Design review of a minibinder against a phage tail protein

The target was a phage tail protein, or possibly one domain of it, with this sequence: MTMDILKGLLLINGVDVFVDYGAFLAEEKAGDTKNYSALLKPPSAKPHTAVSFREKDGEKLPDALLPAWEARDVTLQFAIIAADRAQFLSRYSSFLKFLKAGNKGWLTINPPELGRSYRMYYKDCTDYTQLTDFGGEVIAKFSVKFREPVPSL

Its site combined nonpolar residues, including Met3, Ile5, Leu6, Phe24, Ile81 and Ile139, with two loops. One, from Ala26 to Thr33, offered backbone groups for hydrogen bonding, and the other carried the acidic Asp133 and Glu137.

The starting binder was a helical protein of 94 residues: GKKEMKDLKKNLRKAFKKIIKFLDKDFSKILKETMELIDKDAAGFIEAFDKFLEKVEKNEKQKKALARKQSDITQAIIYAKILKSLLKKEKKKQ

Computed backbone of the complex, before any changes:
Amino acid sequence: MTMDILKGLLLINGVDVFVDYGAFLAEEKAGDTKNYSALLKPPSAKPHTAVSFREKDGEKLPDALLPAWEARDVTLQFAIIAADRAQFLSRYSSFLKFLKAGNKGWLTINPPELGRSYRMYYKDCTDYTQLTDFGGEVIAKFSVKFREPVPSL
Amino acid sequence: GKKEMKDLKKNLRKAFKKIIKFLDKDFSKILKETMELIDKDAAGFIEAFDKFLEKVEKNEKQKKALARKQSDITQAIIYAKILKSLLKKEKKKQ
């Protein structure tokens, strides 16, 4: 069974992760948009420096507020498909090694449908669920936490 | 179990209904006919869905239409492969 429909959905450091690793963004249910929601969620603003005096109402801030964004963690859900156990174990291991290595640790995450790239680094992999056994085609889902130290909008 | 199979089929139909809206008349008809197999011939459904995907891959317009429904098509593929795996397990028990 060919899976050309899954090609081109996600590029990381210019690599089509489906072509190289059988990996693609997955959801919990059809119609969910949790991955895009995680990417598109606005960053938090850094708190402004404010002084509160006991004898005065409220707080005092500078005349010019210099707003800045907080760094953010972004968790993306992935699936990997493979034709058999050997291919799955190779793809899964290689994909995680690829994410860890990056380009000097950096990952440019490019979902073409969003028309944007995100500069992040790998932080953690959690929530592994194997959806089929190793007796045939293998599918597993897992989450990867990334950190975007300077959010893009 | 039996509930897992029922939920899987329900989710698969839900994904298909969302996809059908973005396909042309010919591909929509094929996917509708494929969806009708889910309950009465699950093995036939798997074969029909595989053939549907092969046809889509040869049609750039329909391939692009499905790419705009990434969440639905990726989940449909996952659900179909889980179903195939469950059918294989039931066959081995016999």

All structures and binding effects described here were computed, not measured. Each trial added mutations to the reference, meaning the best design up to that point.

Incorporating I77M/I82F was predicted to reduce affinity sharply. Binder Met77 kept target Leu6 but exchanged Met3 for Met1, while binder Phe82 lay against target Leu131 as the isoleucine had. Hydrogen bonds to target Thr2, Glu113 and Gly135 disappeared elsewhere. The reshaped side chains may have disturbed the seating of their helix, though neither was tested alone.

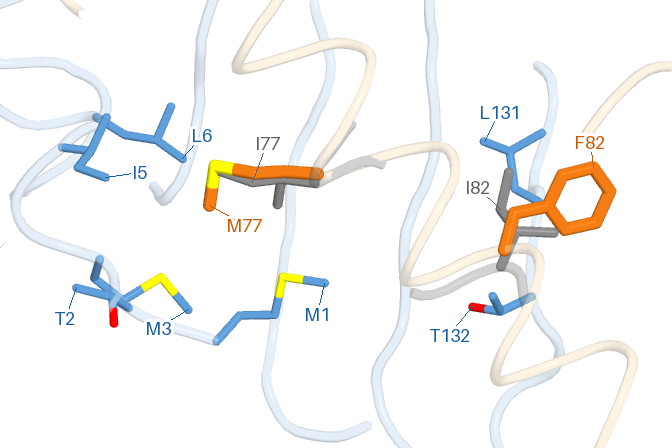
I77M/I82F near target Met1, Met3, Leu6 and Leu131, with old side chains gray, new ones orange and target residues blue. Each close-up shows one of several predicted models, with close polar atoms joined by dashes; only those that persist from model to model count as bonds in the text.

The Q70K/S85Q variant was modelled as a worse binder than the reference. Binder Lys70 still touched target Leu9 but lacked the glutamine's hydrogen bonds to Tyr36 and Glu113. Binder Gln85 added a bond to the backbone of target Asp133. Losing the amide at position 70, which can both donate and accept hydrogen bonds, plausibly outweighed that gain.

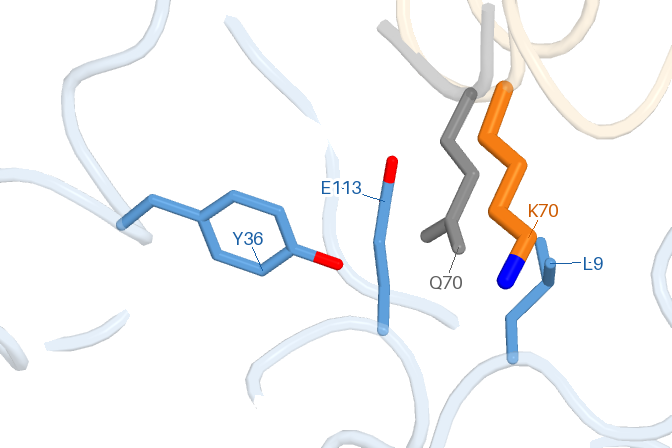
Q70K with target Leu9, Tyr36 and Glu113.

In the predictions, E54Q/K81D seemed unfavorable to binding. Binder position 54 stayed against target Thr2. Binder Lys81 had rested on target Met1, Met3, Ile81 and Ile139 and formed a salt bridge with Glu137. Aspartate retained only Ile139 and brought a negative charge close to that glutamate, suggesting a cost from both lost packing and repulsion.

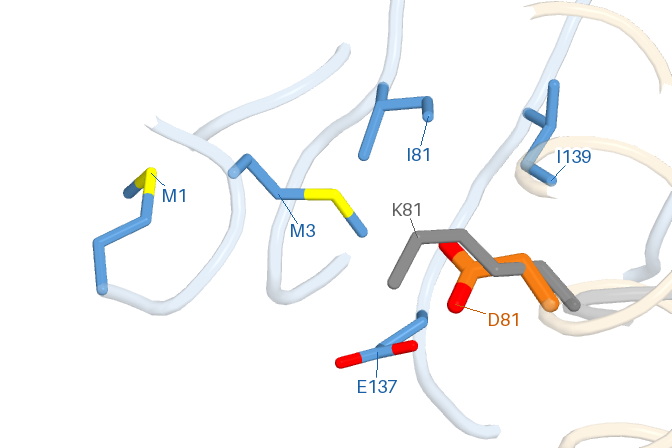
K81D with target Met1, Met3, Ile81, Glu137 and Ile139.

With A15Y/Q75R, predicted binding went down steeply. Binder Tyr15 reached target Lys29 and Ala30, where alanine had only grazed Ala30. Binder Arg75 kept the backbone hydrogen bond to target Glu27 but left Lys29 and Ala30 for Glu28. The contacts did not clearly explain the loss, although two bulkier residues may have crowded this loop.

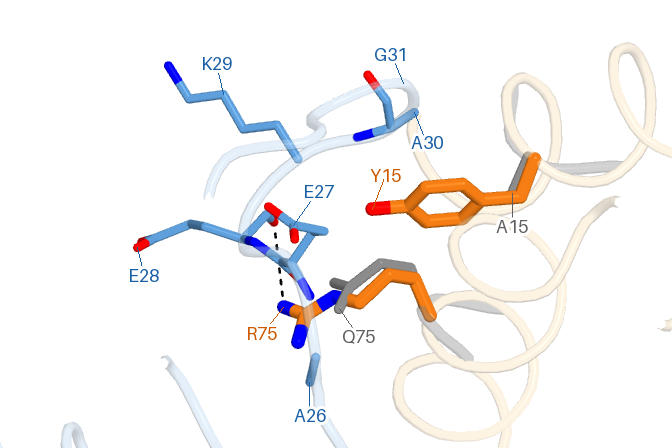
A15Y/Q75R beside the target loop from Ala26 to Gly31.

The E57A/I77V variant brought no real gain or loss in computed binding. Binder Ala57 gave up hydrogen bonds to target Thr2, Met3 and Asp4, but also removed a negative charge near Asp4, so the effects may have cancelled. The smaller binder Val77 held target Met3 and lost Leu6.

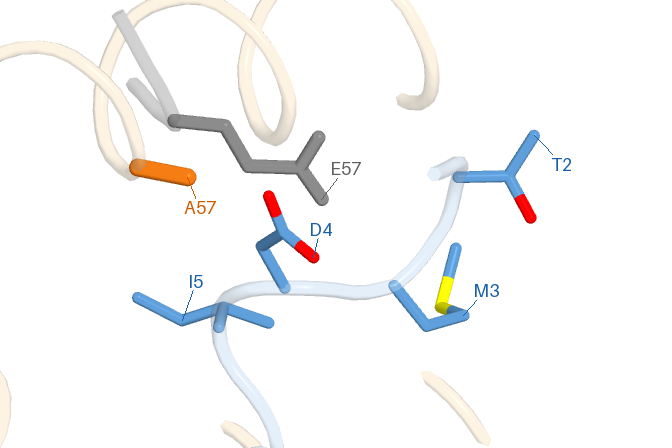
E57A with target Thr2, Met3, Asp4 and Ile5.

Incorporating L53I/S85H left expected affinity about the same. Binder Ile53 settled against target Met1, and binder His85 added a hydrogen bond to the backbone of target Asp133. Binder Lys88 and Lys89 lost their contacts with that same loop, possibly offsetting the additions.

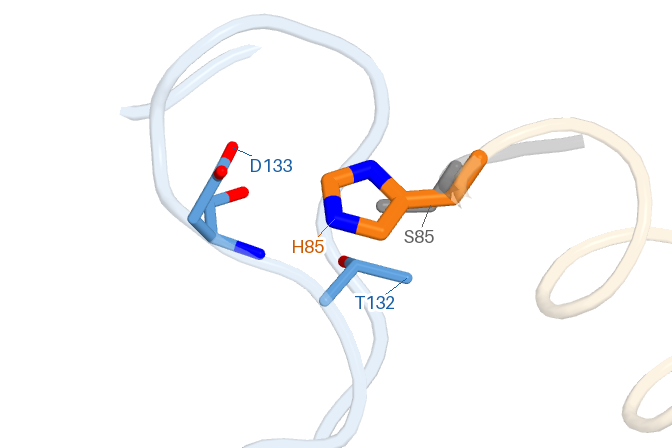
S85H with target Thr132 and Asp133.

The L53Q/Y79Q variant was predicted to be about as good a binder as the reference. Binder Gln53 reached target Ile5, while binder Gln79 lost the tyrosine's hydrogen bond to the backbone of target Ala30. That bond appeared dispensable here, perhaps because binder Lys14 now leaned on the same alanine.

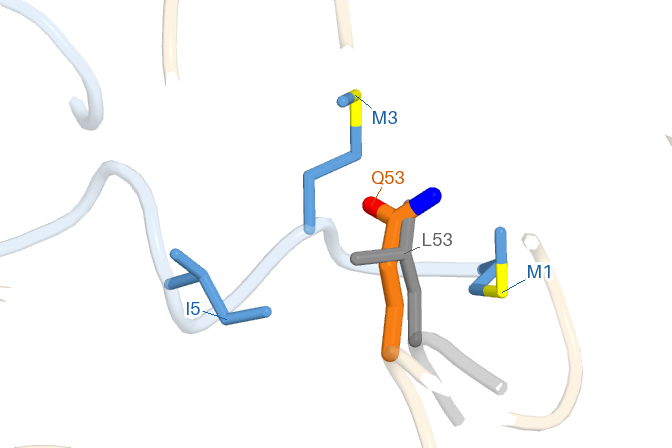
L53Q with target Met1, Met3 and Ile5.

Placed in the reference, Y79W/K84I appeared unfavorable to modelled binding. Binder Trp79 replaced the backbone hydrogen bond with packing against target Lys29 and Ala30, both of which binder Gln75 ceased to touch. Binder Ile84 gave up the lysine's salt bridge with target Glu137. Either the lost charge pair or the intruding ring could have been responsible.

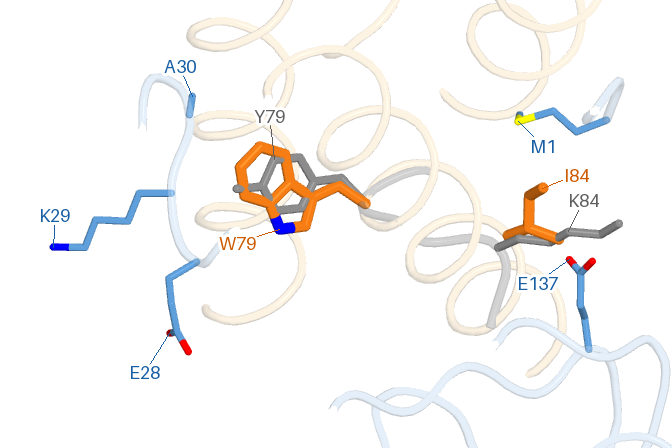
Y79W/K84I with target Met1, Lys29, Ala30 and Glu137.

With K63R/T74N, predicted binding went up, and this variant became the reference. Binder Thr74 had sat against target Leu6 and Phe24. Asparagine kept Phe24 and hydrogen bonded to the backbone of target Leu25. Binder Arg63 lost the lysine's contact with target Ile5, which binder Gln70 and Ile73 now engaged. An amide satisfying a backbone group was a plausible source of the gain, but the mutations were not separated.

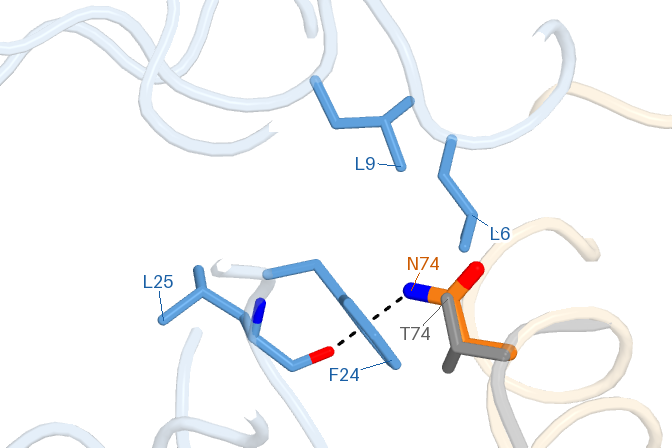
T74N with target Leu6, Leu9, Phe24 and Leu25.

The K81N/K88L variant was one to drop, with far weaker predicted binding. Binder Asn81 retained target Ile139 but lost Met3, Ile81 and the Glu137 salt bridge. Binder Leu88 made no lasting contact where lysine had brushed target Gly135 and Gly136. A short polar residue probably suited the nonpolar patch poorly, and removing two positive charges near an acidic loop may have added to the cost.

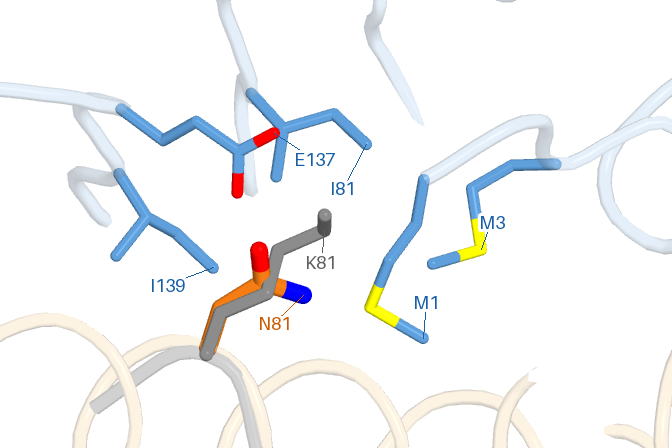
K81N with target Met3, Ile81, Glu137 and Ile139.

Incorporating R68S/D72E was not expected to alter affinity appreciably. Binder position 68 only skimmed target Glu113 with either residue. Binder Glu72 touched target Gly31 without the aspartate's backbone hydrogen bond, while new backbone bonds from binder Lys18 and Arg63 to target Ala30 and Ile5 may have compensated.

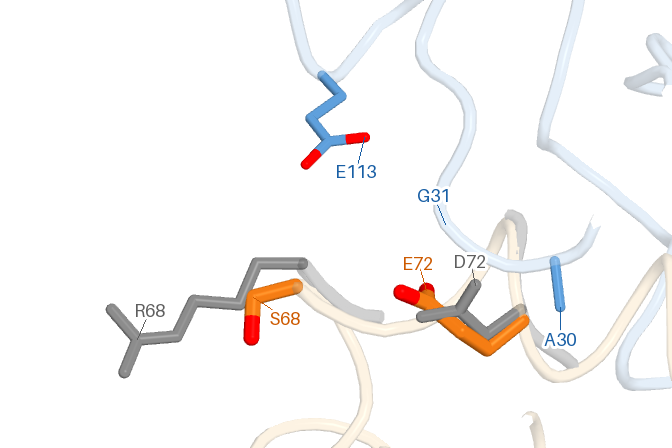
R68S/D72E with target Ala30, Gly31 and Glu113.

The S71P/K88R variant was computed to be a better binder than the reference, and replaced it. Binder Pro71, like the serine, made only glancing contact near target Glu27 and Asp32. Binder Arg88 formed a salt bridge with target Asp133 and rested against Gly135, where lysine had hardly engaged. Arginine's reach and broad charged group offered the more visible explanation, though an effect of proline on the helix could not be excluded.

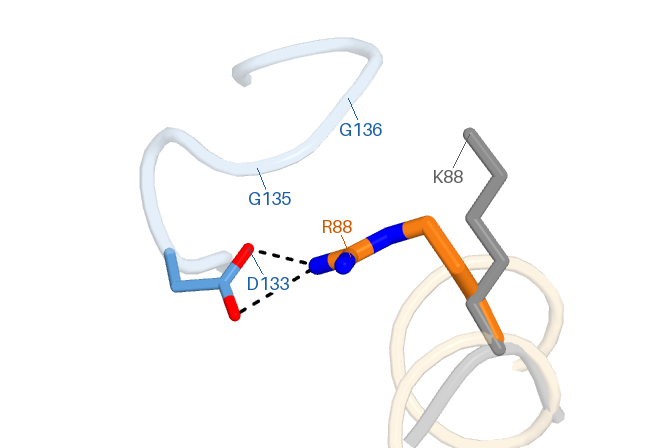
K88R with target Asp133, Gly135 and Gly136.

It seemed that A15N/Q75N was inconsequential for predicted binding. Binder Asn15 made firmer contact with target Ala30 than alanine had. Binder Asn75 preserved both the packing and the backbone hydrogen bond at target Glu27, suggesting that a shorter amide could do the glutamine's job.

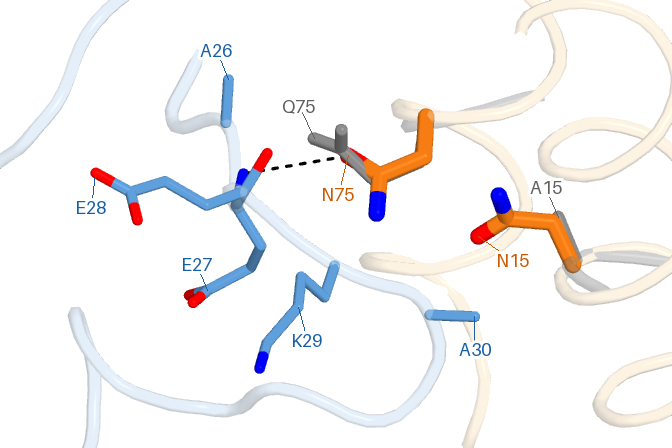
A15N/Q75N beside target Ala26 through Ala30.

With K6E/K18F, modelled binding stayed about where it was. Binder position 6 had no persistent target contact with either charge. Binder Phe18 covered target Ala30 and Gly31, where lysine had only grazed Gly31, but extra packing on these small loop residues apparently added little.

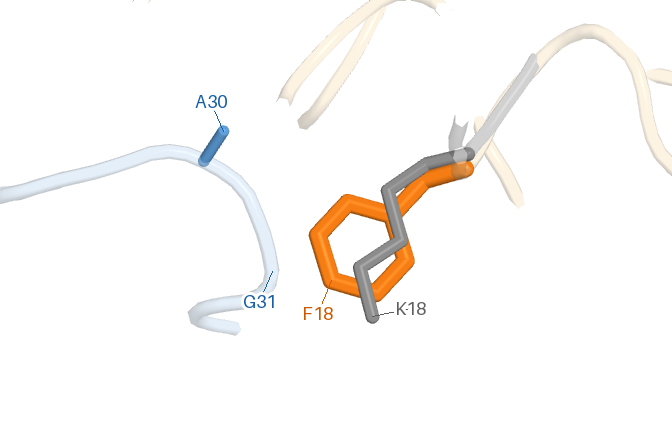
K18F with target Ala30 and Gly31.

The N74M/I78S variant was dropped, its predicted binding being much poorer. Binder Met74 touched target Leu6, Leu9 and Phe24 but forfeited the backbone bond to Leu25. Binder Ser78 scarcely reached target Phe24, against which isoleucine had packed, and binder Gln70 lost its bond to target Ile5. The methionine's added contacts apparently could not replace the lost hydrogen bonds and nonpolar cover.

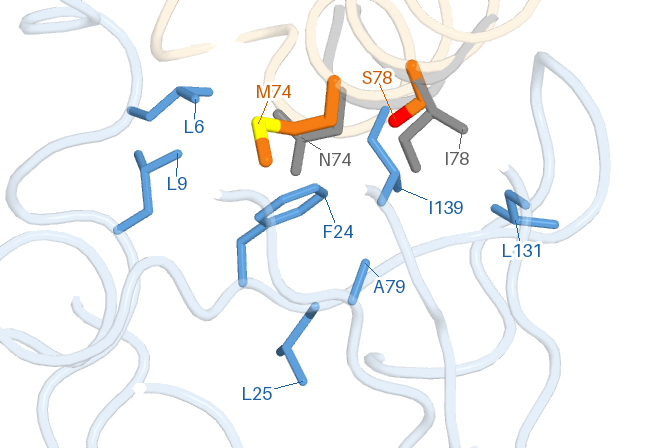
N74M/I78S with target Leu6, Leu9, Phe24, Leu25 and Ile139.

Incorporating I73L/K81V left predicted affinity essentially unchanged. Binder Leu73 maintained the contact with target Ile5. Binder Val81 lost the salt bridge to target Glu137 but packed against target Ile81 and Ile139. Since the aspartate and asparagine variants had both lost target Ile81 and fared poorly, nonpolar contact here may have mattered more than charge.

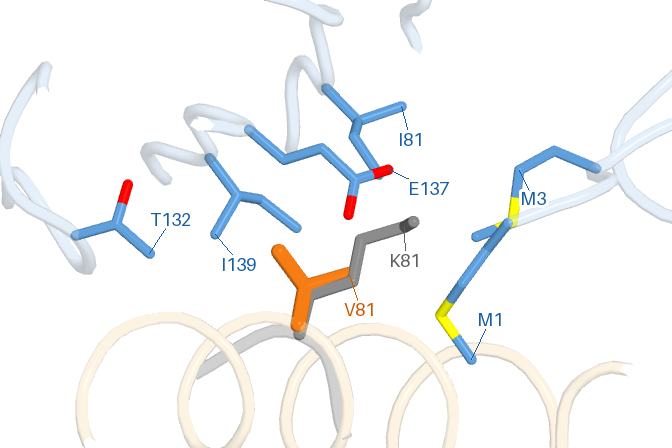
K81V with target Ile81, Glu137 and Ile139.

The best design overall carried K63R/S71P/T74N/K88R and was predicted to bind better than the start, through a confidently modelled interface. Its sequence was: GKKEMKDLKKNLRKAFKKIIKFLDKDFSKILKETMELIDKDAAGFIEAFDKFLEKVEKNEKQRKALARKQPDINQAIIYAKILKSLLRKEKKKQ

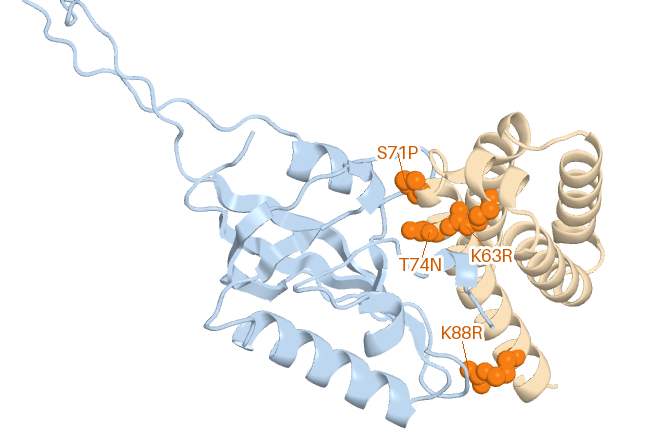
The final complex, with the target pale blue, the binder pale orange and side chains that differ from the start as orange spheres.

The predictions favored a binder whose helix from position 70 to 89 carried most of the interface, although paired mutations left each individual preference an inference. Amides suited binder positions 70, 74 and 75, where they bonded to the backbone of target Ile5, Leu25 and Glu27, respectively. Aliphatic residues suited binder positions 73, 77, 78 and 82, covering target Ile5, Met3, Leu6, Phe24 and Leu131. Binder position 81 did best with lysine or valine against target Ile81, and position 88 with arginine facing target Asp133. Binder Arg63 and Pro71 accompanied the gains without a clear role of their own.

The predictions argued against short polar or acidic residues at binder position 81, serine at 78 together with methionine at 74, and lysine at 70. They also disfavored the Met77 and Phe82 pair, bulky residues at both 15 and 75, and variants that replaced the positive charge at 84 or 88 with a nonpolar side chain.